The target is a Gammaproteobacterial protein containing the C-terminal domain of translation elongation factor EFTu/EF1A.

Its sequence: MPVEDKWYSIKVEAIVSLLPASESGRVNGITSGYRPNHNFGGPENVEMRMGQITVQNNEWITPGESKPVKIHFIMPDGYVVDLFPGLIWRIQEGGNLVGSGKITKLISSDVPVN

The starting minibinder: MSKLIKEMLEEYKKKYGNIDFEKMDPEIFKEMLAYFIKKLEKKPDGKNEKLKKELLKELKEELKKYEKQ

Predicted starting complex, target first:
Amino acid sequence: MPVEDKWYSIKVEAIVSLLPASESGRVNGITSGYRPNHNFGGPENVEMRMGQITVQNNEWITPGESKPVKIHFIMPDGYVVDLFPGLIWRIQEGGNLVGSGKITKLISSDVPVN
Amino acid sequence: MSKLIKEMLEEYKKKYGNIDFEKMDPEIFKEMLAYFIKKLEKKPDGKNEKLKKELLKELKEELKKYEKQ
């Protein structure tokens, strides 16, 4: 197995929206450092991407709120999602839907990690 | 919006799903057009160079509609 897989860093600005607690079961908010599963394929998709969310001014997003964020994704070569402004995706904890994101701007892409 | 742009966007919608181009915030749409222009300009020469040039022209014309704000 090759150990030197190529990885790419992608940074975006986005709006992250959390579902109300009555819908997701998540009663606590999120803030900078949150690393949920990012699902770009729809409800039946199981291939998730990891990305760390930084909330503007390190504020909290509580259930039912929407706030601007920056997200730093790291994706392996061959599994990179083409992220563009306007793309909406599911934010999940495991298989549980907790919110959504909408890309507002692409900050950087195709930056090799290795 | 031109037919060629619509066809490109429908291709992305099929691949990525939940995108509503009709109700997209104009500022986000502007950023999207700028992204696709940059992406297409970076694309190496290929079989469809005429199509690439025409799509670039139409994307740039569409972007102009948002630059008068």
């Amino acid at each position: 197995m090759p150990v030197e897989d190529k990885w790419y860093s992608i940074k975006v600005e986005a709006i992250v929206s959390l579902l109300p607690a009555s819908e997701s079961g998540r009663v606590n908010g999120i803030t900078s450092g949150y690393r949920p599963n990012h699902n770009f394929g729809g409800p039946e998709n199981v291939e998730m991407r990891m990305g760390q969310i930084t909330v503007q001014n390190n504020e909290w997003i509580t259930p039912g709120e929407s706030k601007p964020v920056k997200i730093h994704f790291i994706m392996p070569d061959g599994y990179v999602v083409d992220l563009f402004p306007g793309l909406i995706w599911r934010i999940q904890e495991g298989g549980n839907l907790v919110g959504s994101g909408k890309i507002t701007k692409l900050i950087s892409s195709d930056v090799p990690v290795n | 919006m031109s037919k060629l742009i619509k066809e490109m966007l429908e291709e992305y919608k099929k691949k990525y799903g939940n995108i509503d181009f009709e109700k997209m915030d104009p500022e986000i749409f502007k950023e999207m057009l700028a992204y696709f222009i940059k992406k297409l300009e970076k694309k190496p020469d290929g079989k469809n160079e005429k199509l690439k040039k025409e799509l670039l022209k139409e994307l740039k014309e569409e972007l102009k509609k948002y630059e008068k704000q």

Every structure and outcome here comes from computer prediction, and none has been confirmed by experiment.

We begin with a candidate that puts asparagine in place of Glu31, a residue in the binder's second helix that rests against the target's Pro85 and Lys105. The short version for this edit: likely much better binding. Asn31 keeps those contacts and adds a hydrogen bond to the backbone of the target's Thr104. Farther along, the binder's Lys42 and Pro44 now meet the target's Val113 and Asn114. The shorter amide probably suits the distance to that backbone, and it can donate a hydrogen bond, which a charged glutamate cannot. We carry Asn31 forward.

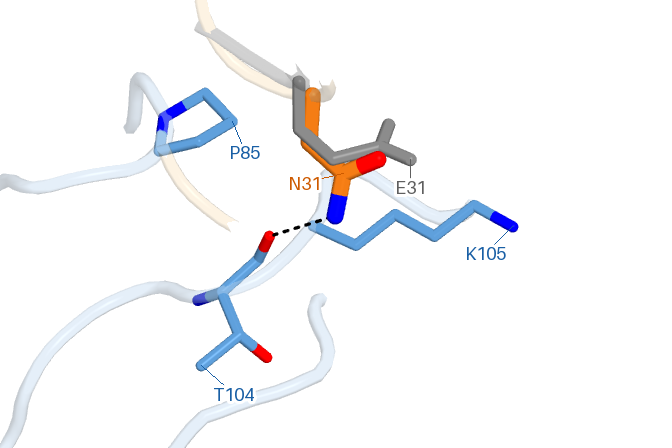
Asparagine in place of Glu31 near the target's Pro85, Thr104 and Lys105, with the old side chain gray, the new one orange and target residues blue. Dashes in these pictures mark polar contacts in a single prediction; the text goes by what most predictions agree on, which may be fewer bonds.

The next candidate has proline in place of Asn31, which makes that backbone bond, and glutamine in place of Lys42, which touches the target's Val113. With these edits, predicted binding comes out far weaker than for the best design so far. The binder can no longer be placed reliably on the target. Proline lacks the side-chain amide and tends to disrupt a helix, so it is the natural suspect, although the glutamine may contribute.

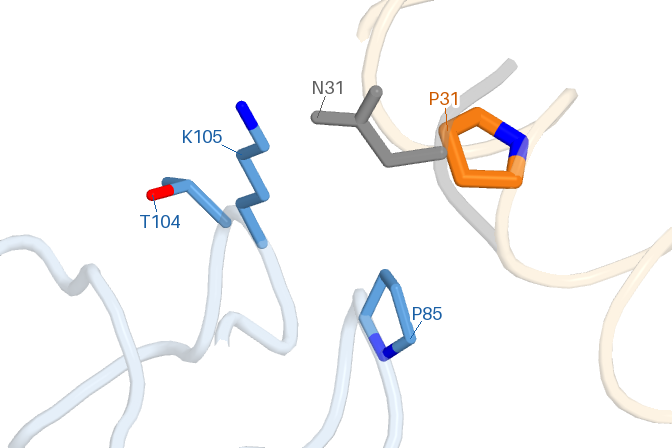
Proline in place of Asn31, with the target's Pro85, Thr104 and Lys105.

Now take tryptophan in place of Ile19, a binder loop residue lying against the target's Phe84, together with arginine in place of Lys42, beside the target's Val113. Versus the best design so far, this candidate is predicted to bind better. Trp19 spreads across the target's Phe84, Gly86 and Leu87 and hydrogen bonds to the backbone of Pro85, while Arg42 stays on Val113. The binder's Tyr16 and Asn18 gain hydrogen bonds to the target's Asp82 and Ile88 respectively, though its Tyr12 loses one to Asp82 and its Phe36 leaves Phe84. A broad ring with its own hydrogen bond donor plausibly suits this mix of nonpolar surface and exposed backbone, but we cannot separate the edits. Both are kept.

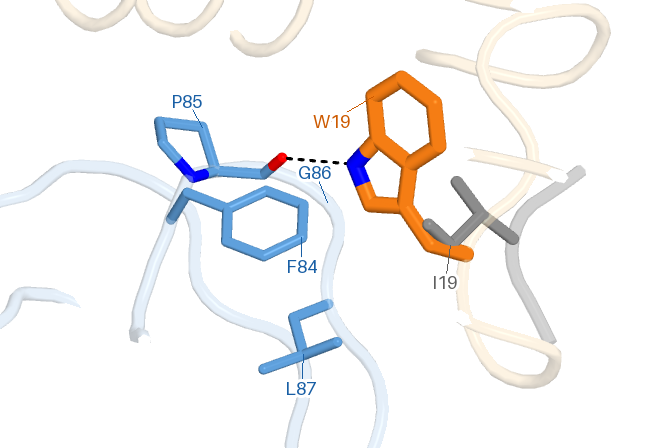
Tryptophan in place of Ile19, with the target's Phe84, Pro85, Gly86 and Leu87.

In the second helix, we try phenylalanine in place of Tyr35 and asparagine in place of Lys39. The tyrosine lies against the target's Phe84, Pro85 and Leu106 and hydrogen bonds to Asp82, and the lysine forms a salt bridge with that same aspartate. The predicted affinity conferred by this pair trails that of the best design so far by a wide margin. Phe35 keeps the nonpolar contacts, but neither new residue engages Asp82, and the binder's Asn18 and Trp19 slip off the target's Leu87. Taking both a hydroxyl and a positive charge away from the aspartate is the likely cost.

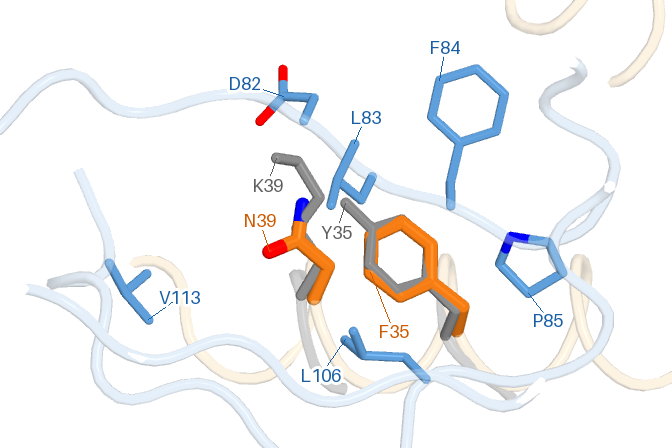
Phenylalanine in place of Tyr35 and asparagine in place of Lys39, with the target's Asp82, Leu83, Phe84, Pro85, Leu106 and Val113.

Over in the binder's third helix, consider isoleucine in place of Leu56, which has no lasting contact with the target. Modelled affinity after this edit stands above that of the best design so far. Ile56 makes no lasting contact either, so the interface does not explain the gain. A change in the binder's internal packing is one possibility. Ile56 stays in.

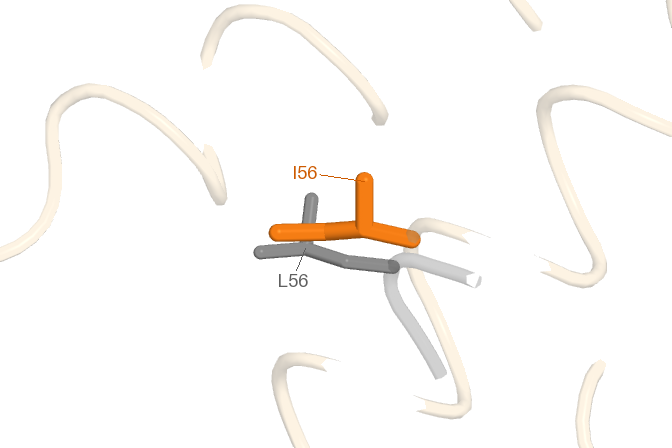
Isoleucine in place of Leu56, with no target residue near enough to draw.

Another candidate combines leucine in place of Ile5, in the first helix, with glutamate in place of Ala34 and tyrosine in place of Phe36, in the second. None of the old residues touches the target steadily. The short version for this set: likely much worse binding. The new residues also stay off the target. The binder's Met32 gains contact with the target's Pro85, but its Tyr16 and Asn18 lose their hydrogen bonds to the target's Asp82 and Ile88. The effect seems indirect, and this candidate alone cannot tell us which edit causes it.

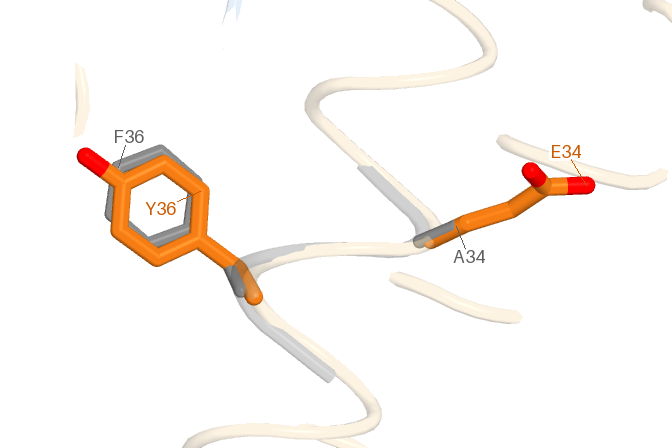
Tyrosine in place of Phe36 and glutamate in place of Ala34, with no target residue within drawing range.

Next comes arginine in place of Lys52, a third-helix residue that makes no regular contact with the target. With this edit, computed binding comes out about equal to that of the best design so far. Arg52 also stays clear of the target, and trading one long, positive side chain for another probably changes little here. We keep the lysine.

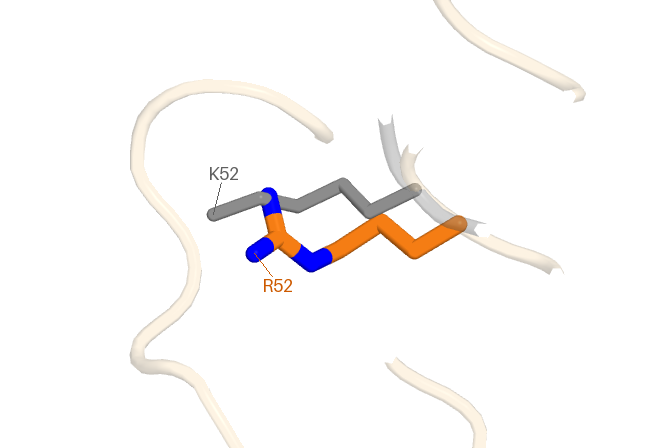
Arginine in place of Lys52, with no target residue close enough to show.

Here is tyrosine in place of Phe36 on its own, at a position that touched the target's Phe84 in the starting design but no longer does so consistently. Versus the best design so far, it is predicted to bind much worse. No dependable binding arrangement emerges. The only addition is a hydroxyl, so Phe36 may occupy a snug, nonpolar space that supports the binding face. This edit could also be enough to account for the earlier loss in the candidate that contained it.

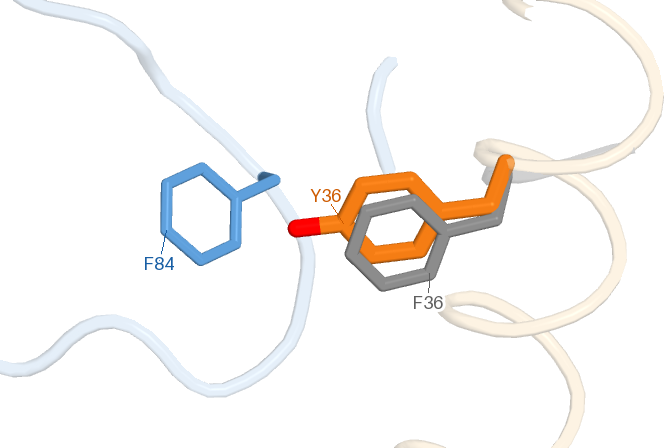
Tyrosine in place of Phe36, laid onto the earlier design's pose, with the target's Phe84.

In the binder's first helix, we put leucine in place of Tyr12, whose ring sits against the target's Phe84. The expected affinity conferred by this edit falls far short of that of the best design so far. Leu12 still reaches Phe84, but the surroundings rearrange. The binder's Tyr16, Asn18 and Trp19 lose hydrogen bonds to the target's Asp82, Ile88 and Pro85 respectively, and gains elsewhere, including a bond from the binder's Tyr35 to Asp82, do not compensate. The larger, flat tyrosine may help hold the neighboring binder loop in position.

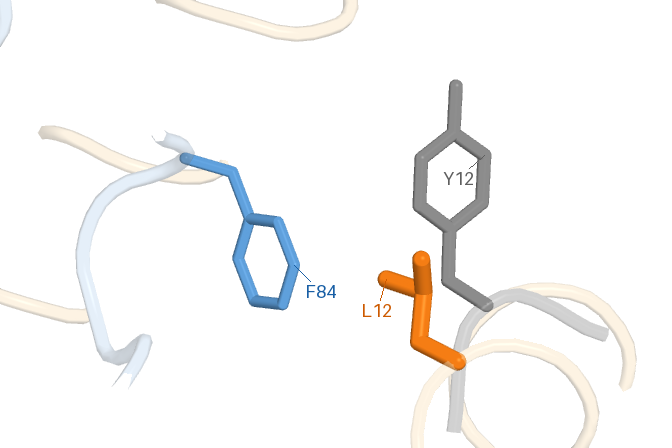
Leucine in place of Tyr12, with the target's Phe84.

Now we have serine in place of Met24, tyrosine in place of Asn31 and alanine in place of Arg42. The old residues touch, respectively, the target's Gly86, the patch formed by Pro85, Thr104 and Lys105, and Val113. Predicted affinity after these edits stands far below that of the best design so far. The binder's position becomes uncertain. Trimming the long side chains may remove useful packing, and tyrosine may be too large to reproduce asparagine's backbone bond, but we cannot divide the blame.

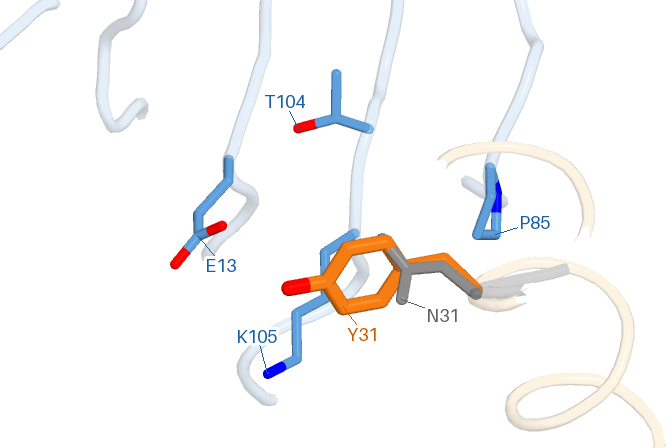
Tyrosine in place of Asn31, laid onto the earlier design's pose, with the target's Glu13, Pro85, Thr104 and Lys105.

The following candidate has glutamine in place of Tyr12, histidine in place of Met32 and histidine in place of Tyr35. Both tyrosines contact the target's Phe84, with Tyr35 also covering Pro85 and Leu106, while Met32 only grazes Pro85. The short version for this combination: likely far worse binding. There is no trustworthy complex to inspect. All these edits bring more polar side chains to a largely nonpolar patch, which probably suits it poorly.

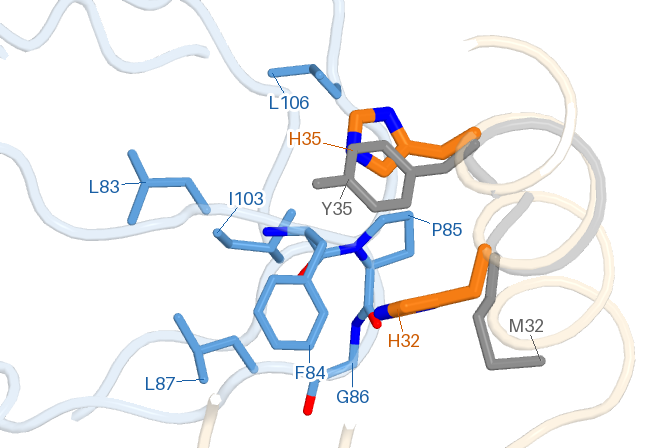
Histidine in place of both Tyr35 and Met32, laid onto the earlier design's pose, with target residues including Phe84, Pro85 and Leu106.

Consider threonine in place of Ile28, which lies in the second helix against the target's Pro85, Lys102 and Thr104, along with phenylalanine in place of Tyr35, over the target's Phe84, Pro85 and Leu106. With this pair, modelled binding comes out much weaker than for the best design so far. The binder shifts on the target. Thr28 now meets Phe84 and Gly86, Phe35 meets Asp82 and Phe84, and the binder's Tyr12 and Tyr16 both leave Phe84. Isoleucine's nonpolar bulk and tyrosine's hydroxyl may each help keep the helix aligned, though neither is tested alone.

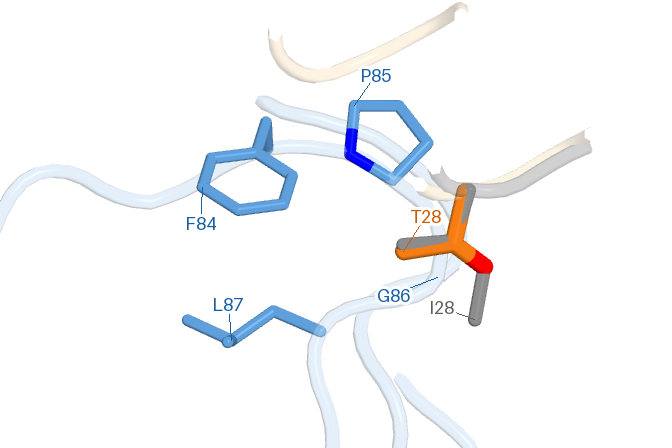
Threonine in place of Ile28, with the old binder laid onto the new pose beside the target's Phe84, Pro85, Gly86 and Leu87.

Then we try glutamine in place of Tyr12, aspartate in place of Asn31 and isoleucine in place of Met32. Tyr12 touches the target's Phe84, Asn31 bonds to the backbone of its Thr104, and Met32 brushes its Pro85. Versus the best design so far, this candidate is expected to bind far worse. Its placement is too uncertain to read contacts from. Aspartate has asparagine's shape without its hydrogen bond donor, glutamine gives up an aromatic ring, and isoleucine adds branching near the helix backbone. Any of these could matter.

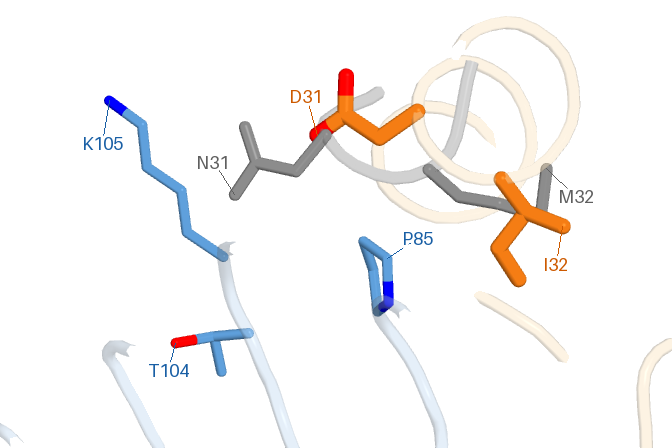
Aspartate in place of Asn31 and isoleucine in place of Met32, with the target's Pro85, Thor104 and Lys105.

Around the edge of the interface, we put methionine in place of Lys15, asparagine in place of Asp25 and glycine in place of Pro44. Lys15, in the first helix, only skims the target's Asp82. In the binder's loops, Asp25 skims the target's Lys102, and Pro44 rests on its Asn114. The computed affinity conferred by these edits trails far behind that of the best design so far. The binder finds no convincing position. Such peripheral contacts hardly explain so large a loss, although removing complementary charges and loosening a loop might add up.

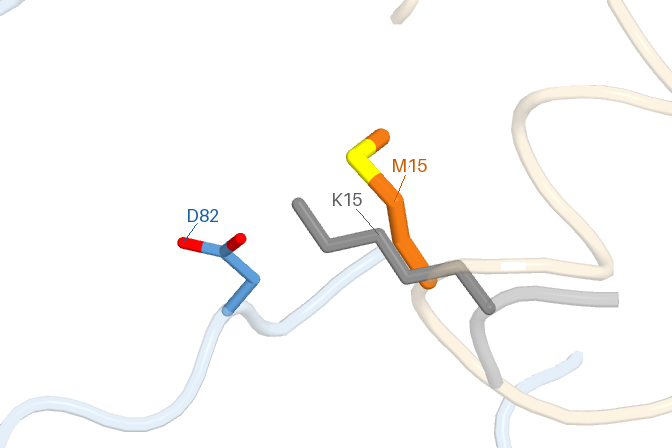
Methionine in place of Lys15, laid onto the earlier design's pose, with the target's Asp82.

Next we have glycine in place of Asn18, alanine in place of Met32 and glutamate in place of Ala34. Asn18, in a binder loop, touches the target's Leu87 and Ile88 and hydrogen bonds to the Ile88 backbone. Met32 makes marginal contact with the target's Pro85, and Ala34 has no steady partner. Predicted affinity after these edits stands above that of the best design so far. Ala32 sits against Pro85, Gly18 only grazes Ile88, and Glu34 stays off the target. The binder's Tyr16 takes over the contact with Leu87 from Trp19 and loses its bond to Asp82. With hydrogen bonds lost, the contacts do not readily explain the gain, but a small alanine may let the helix settle against Pro85, and glycine may relax the loop. All three edits go forward.

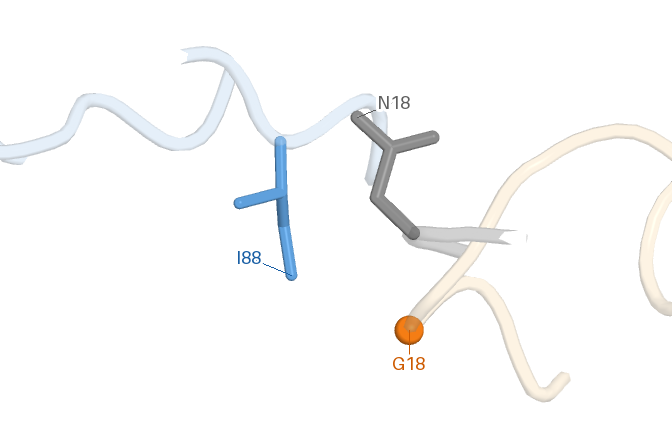
Glycine in place of Asn18, with the old binder laid onto the new pose beside the target's Ile88.

In the loop after the second helix, take arginine in place of Lys43, which makes only glancing contact with the target's Val113. The short version for this edit: likely no change in binding. Arg43 is just as marginal, and it presumably finds nothing here that lysine could not. Lys43 remains.

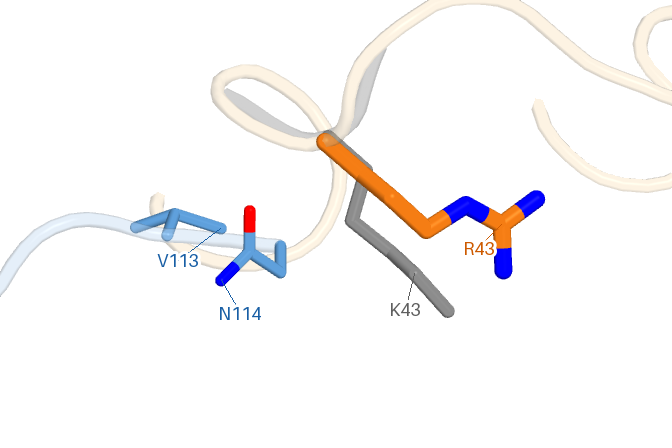
Arginine in place of Lys43, with the target's Val113 and Asn114.

Another candidate puts isoleucine in place of Trp19 and serine in place of Met24. The tryptophan covers the target's Phe84 and Gly86 and bonds to the Pro85 backbone, while the methionine by now just brushes Gly86. With these edits, expected binding comes out far weaker than for the best design so far. Ile19 retains only Phe84, and Ser24 has no steady contact. The binder's Gly18 and Asp20 gain backbone bonds to the target's Ile88 and Gly86, and Asp20 forms a salt bridge with Lys102, evidently without making up the difference. This fits the earlier gain when tryptophan arrived, though the serine may share responsibility.

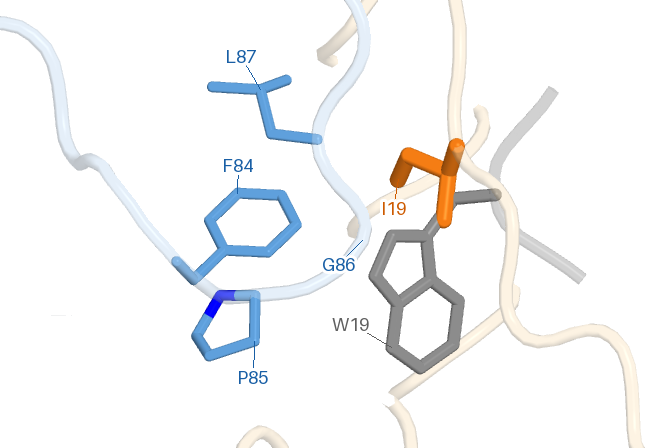
Isoleucine in place of Trp19, with the target's Phe84, Pro85, Gly86 and Leu87.

Along the second helix, we try proline in place of Ile28, valine in place of Ala32 and leucine in place of Arg42. Ile28 contacts the target's Pro85, Lys102 and Thr104, Ala32 its Pro85, and Arg42 its Val113. Versus the best design so far, this set is predicted to bind much worse. The complex cannot be modelled with confidence. Proline may distort the helix and valine may crowd Pro85, while the part played by leucine is unknown.

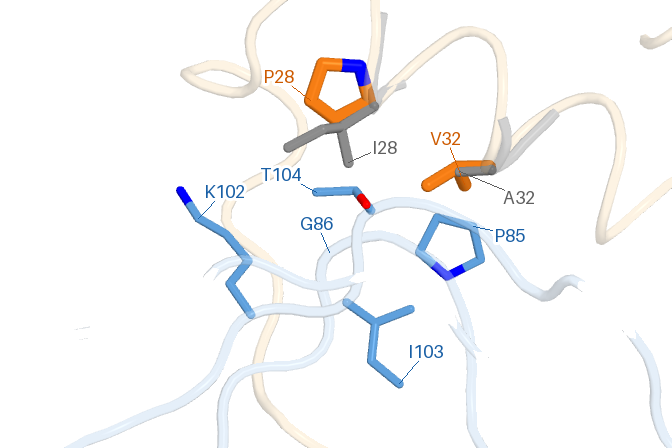
Proline in place of Ile28 and valine in place of Ala32, laid onto the earlier design's pose, with the target's Pro85, Gly86, Lys102, Ile103 and Thr104.

Now consider phenylalanine in place of Tyr16, a binder loop residue resting on the target's Phe84 and Leu87. The modelled affinity conferred by this edit roughly equals that of the best design so far. Phe16 keeps both contacts. The tyrosine has already lost its bond to the target's Asp82, so the ring appears to be what counts. Tyr16 is retained.

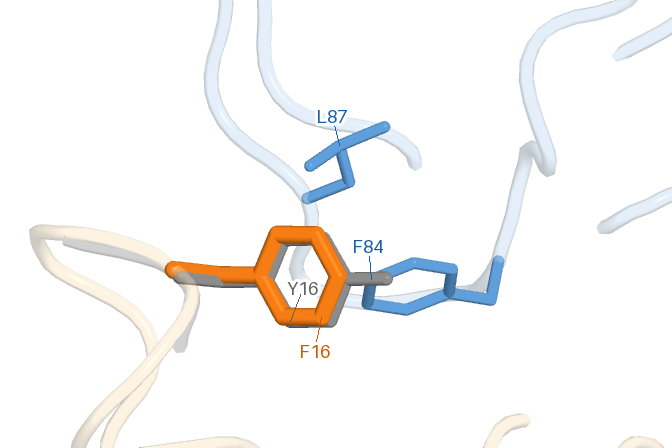
Phenylalanine in place of Tyr16, with the target's Phe84 and Leu87.

The best design overall is therefore the one that brought in Gly18, Ala32 and Glu34, on top of Trp19, Asn31, Arg42 and Ile56. It is predicted to bind far better than the starting design, and its interface is modelled with confidence.

Its sequence: MSKLIKEMLEEYKKKYGGWDFEKMDPEIFKNALEYFIKKLERKPDGKNEKLKKELIKELKEELKKYEKQ

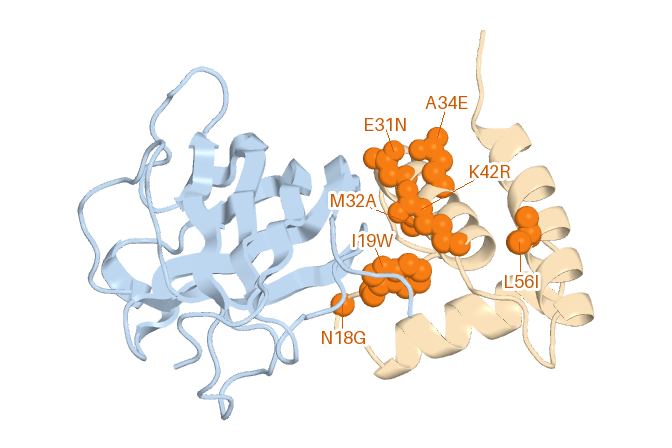
The whole final complex, with the target pale blue, the binder pale orange and the side chains that differ from the start as orange spheres.

So what does this target want? The predictions favor a binder that surrounds the target's Phe84 and Pro85 with aromatic and nonpolar side chains. On the binder, that means tyrosine at 12, either tyrosine or phenylalanine at 16, and tryptophan at 19, where it can also bond to the Pro85 backbone. Along the second helix, they favor isoleucine at 28, a small alanine at 32, and asparagine at 31 to reach the backbone of the target's Thr104. The binder's Tyr35 and Lys39 offer a hydroxyl and a positive charge to the target's Asp82, and its Arg42 and Pro44 extend the interface to the target's Val113 and Asn114. The evidence is cleanest at binder positions 12, 16 and 31, since the other contact preferences rest on edits made in groups.

The predictions argue against leucine at 12 and tyrosine at 36, each very costly alone. Less directly, they discourage proline in the second helix, more polar replacements for the residues around the target's Phe84 and Pro85, and leaving its Asp82 without partners. Arginine for lysine at binder positions 43 and 52 makes little predicted difference, but positions without steady target contact still deserve care, because the predictions favor both Phe36 and Ile56.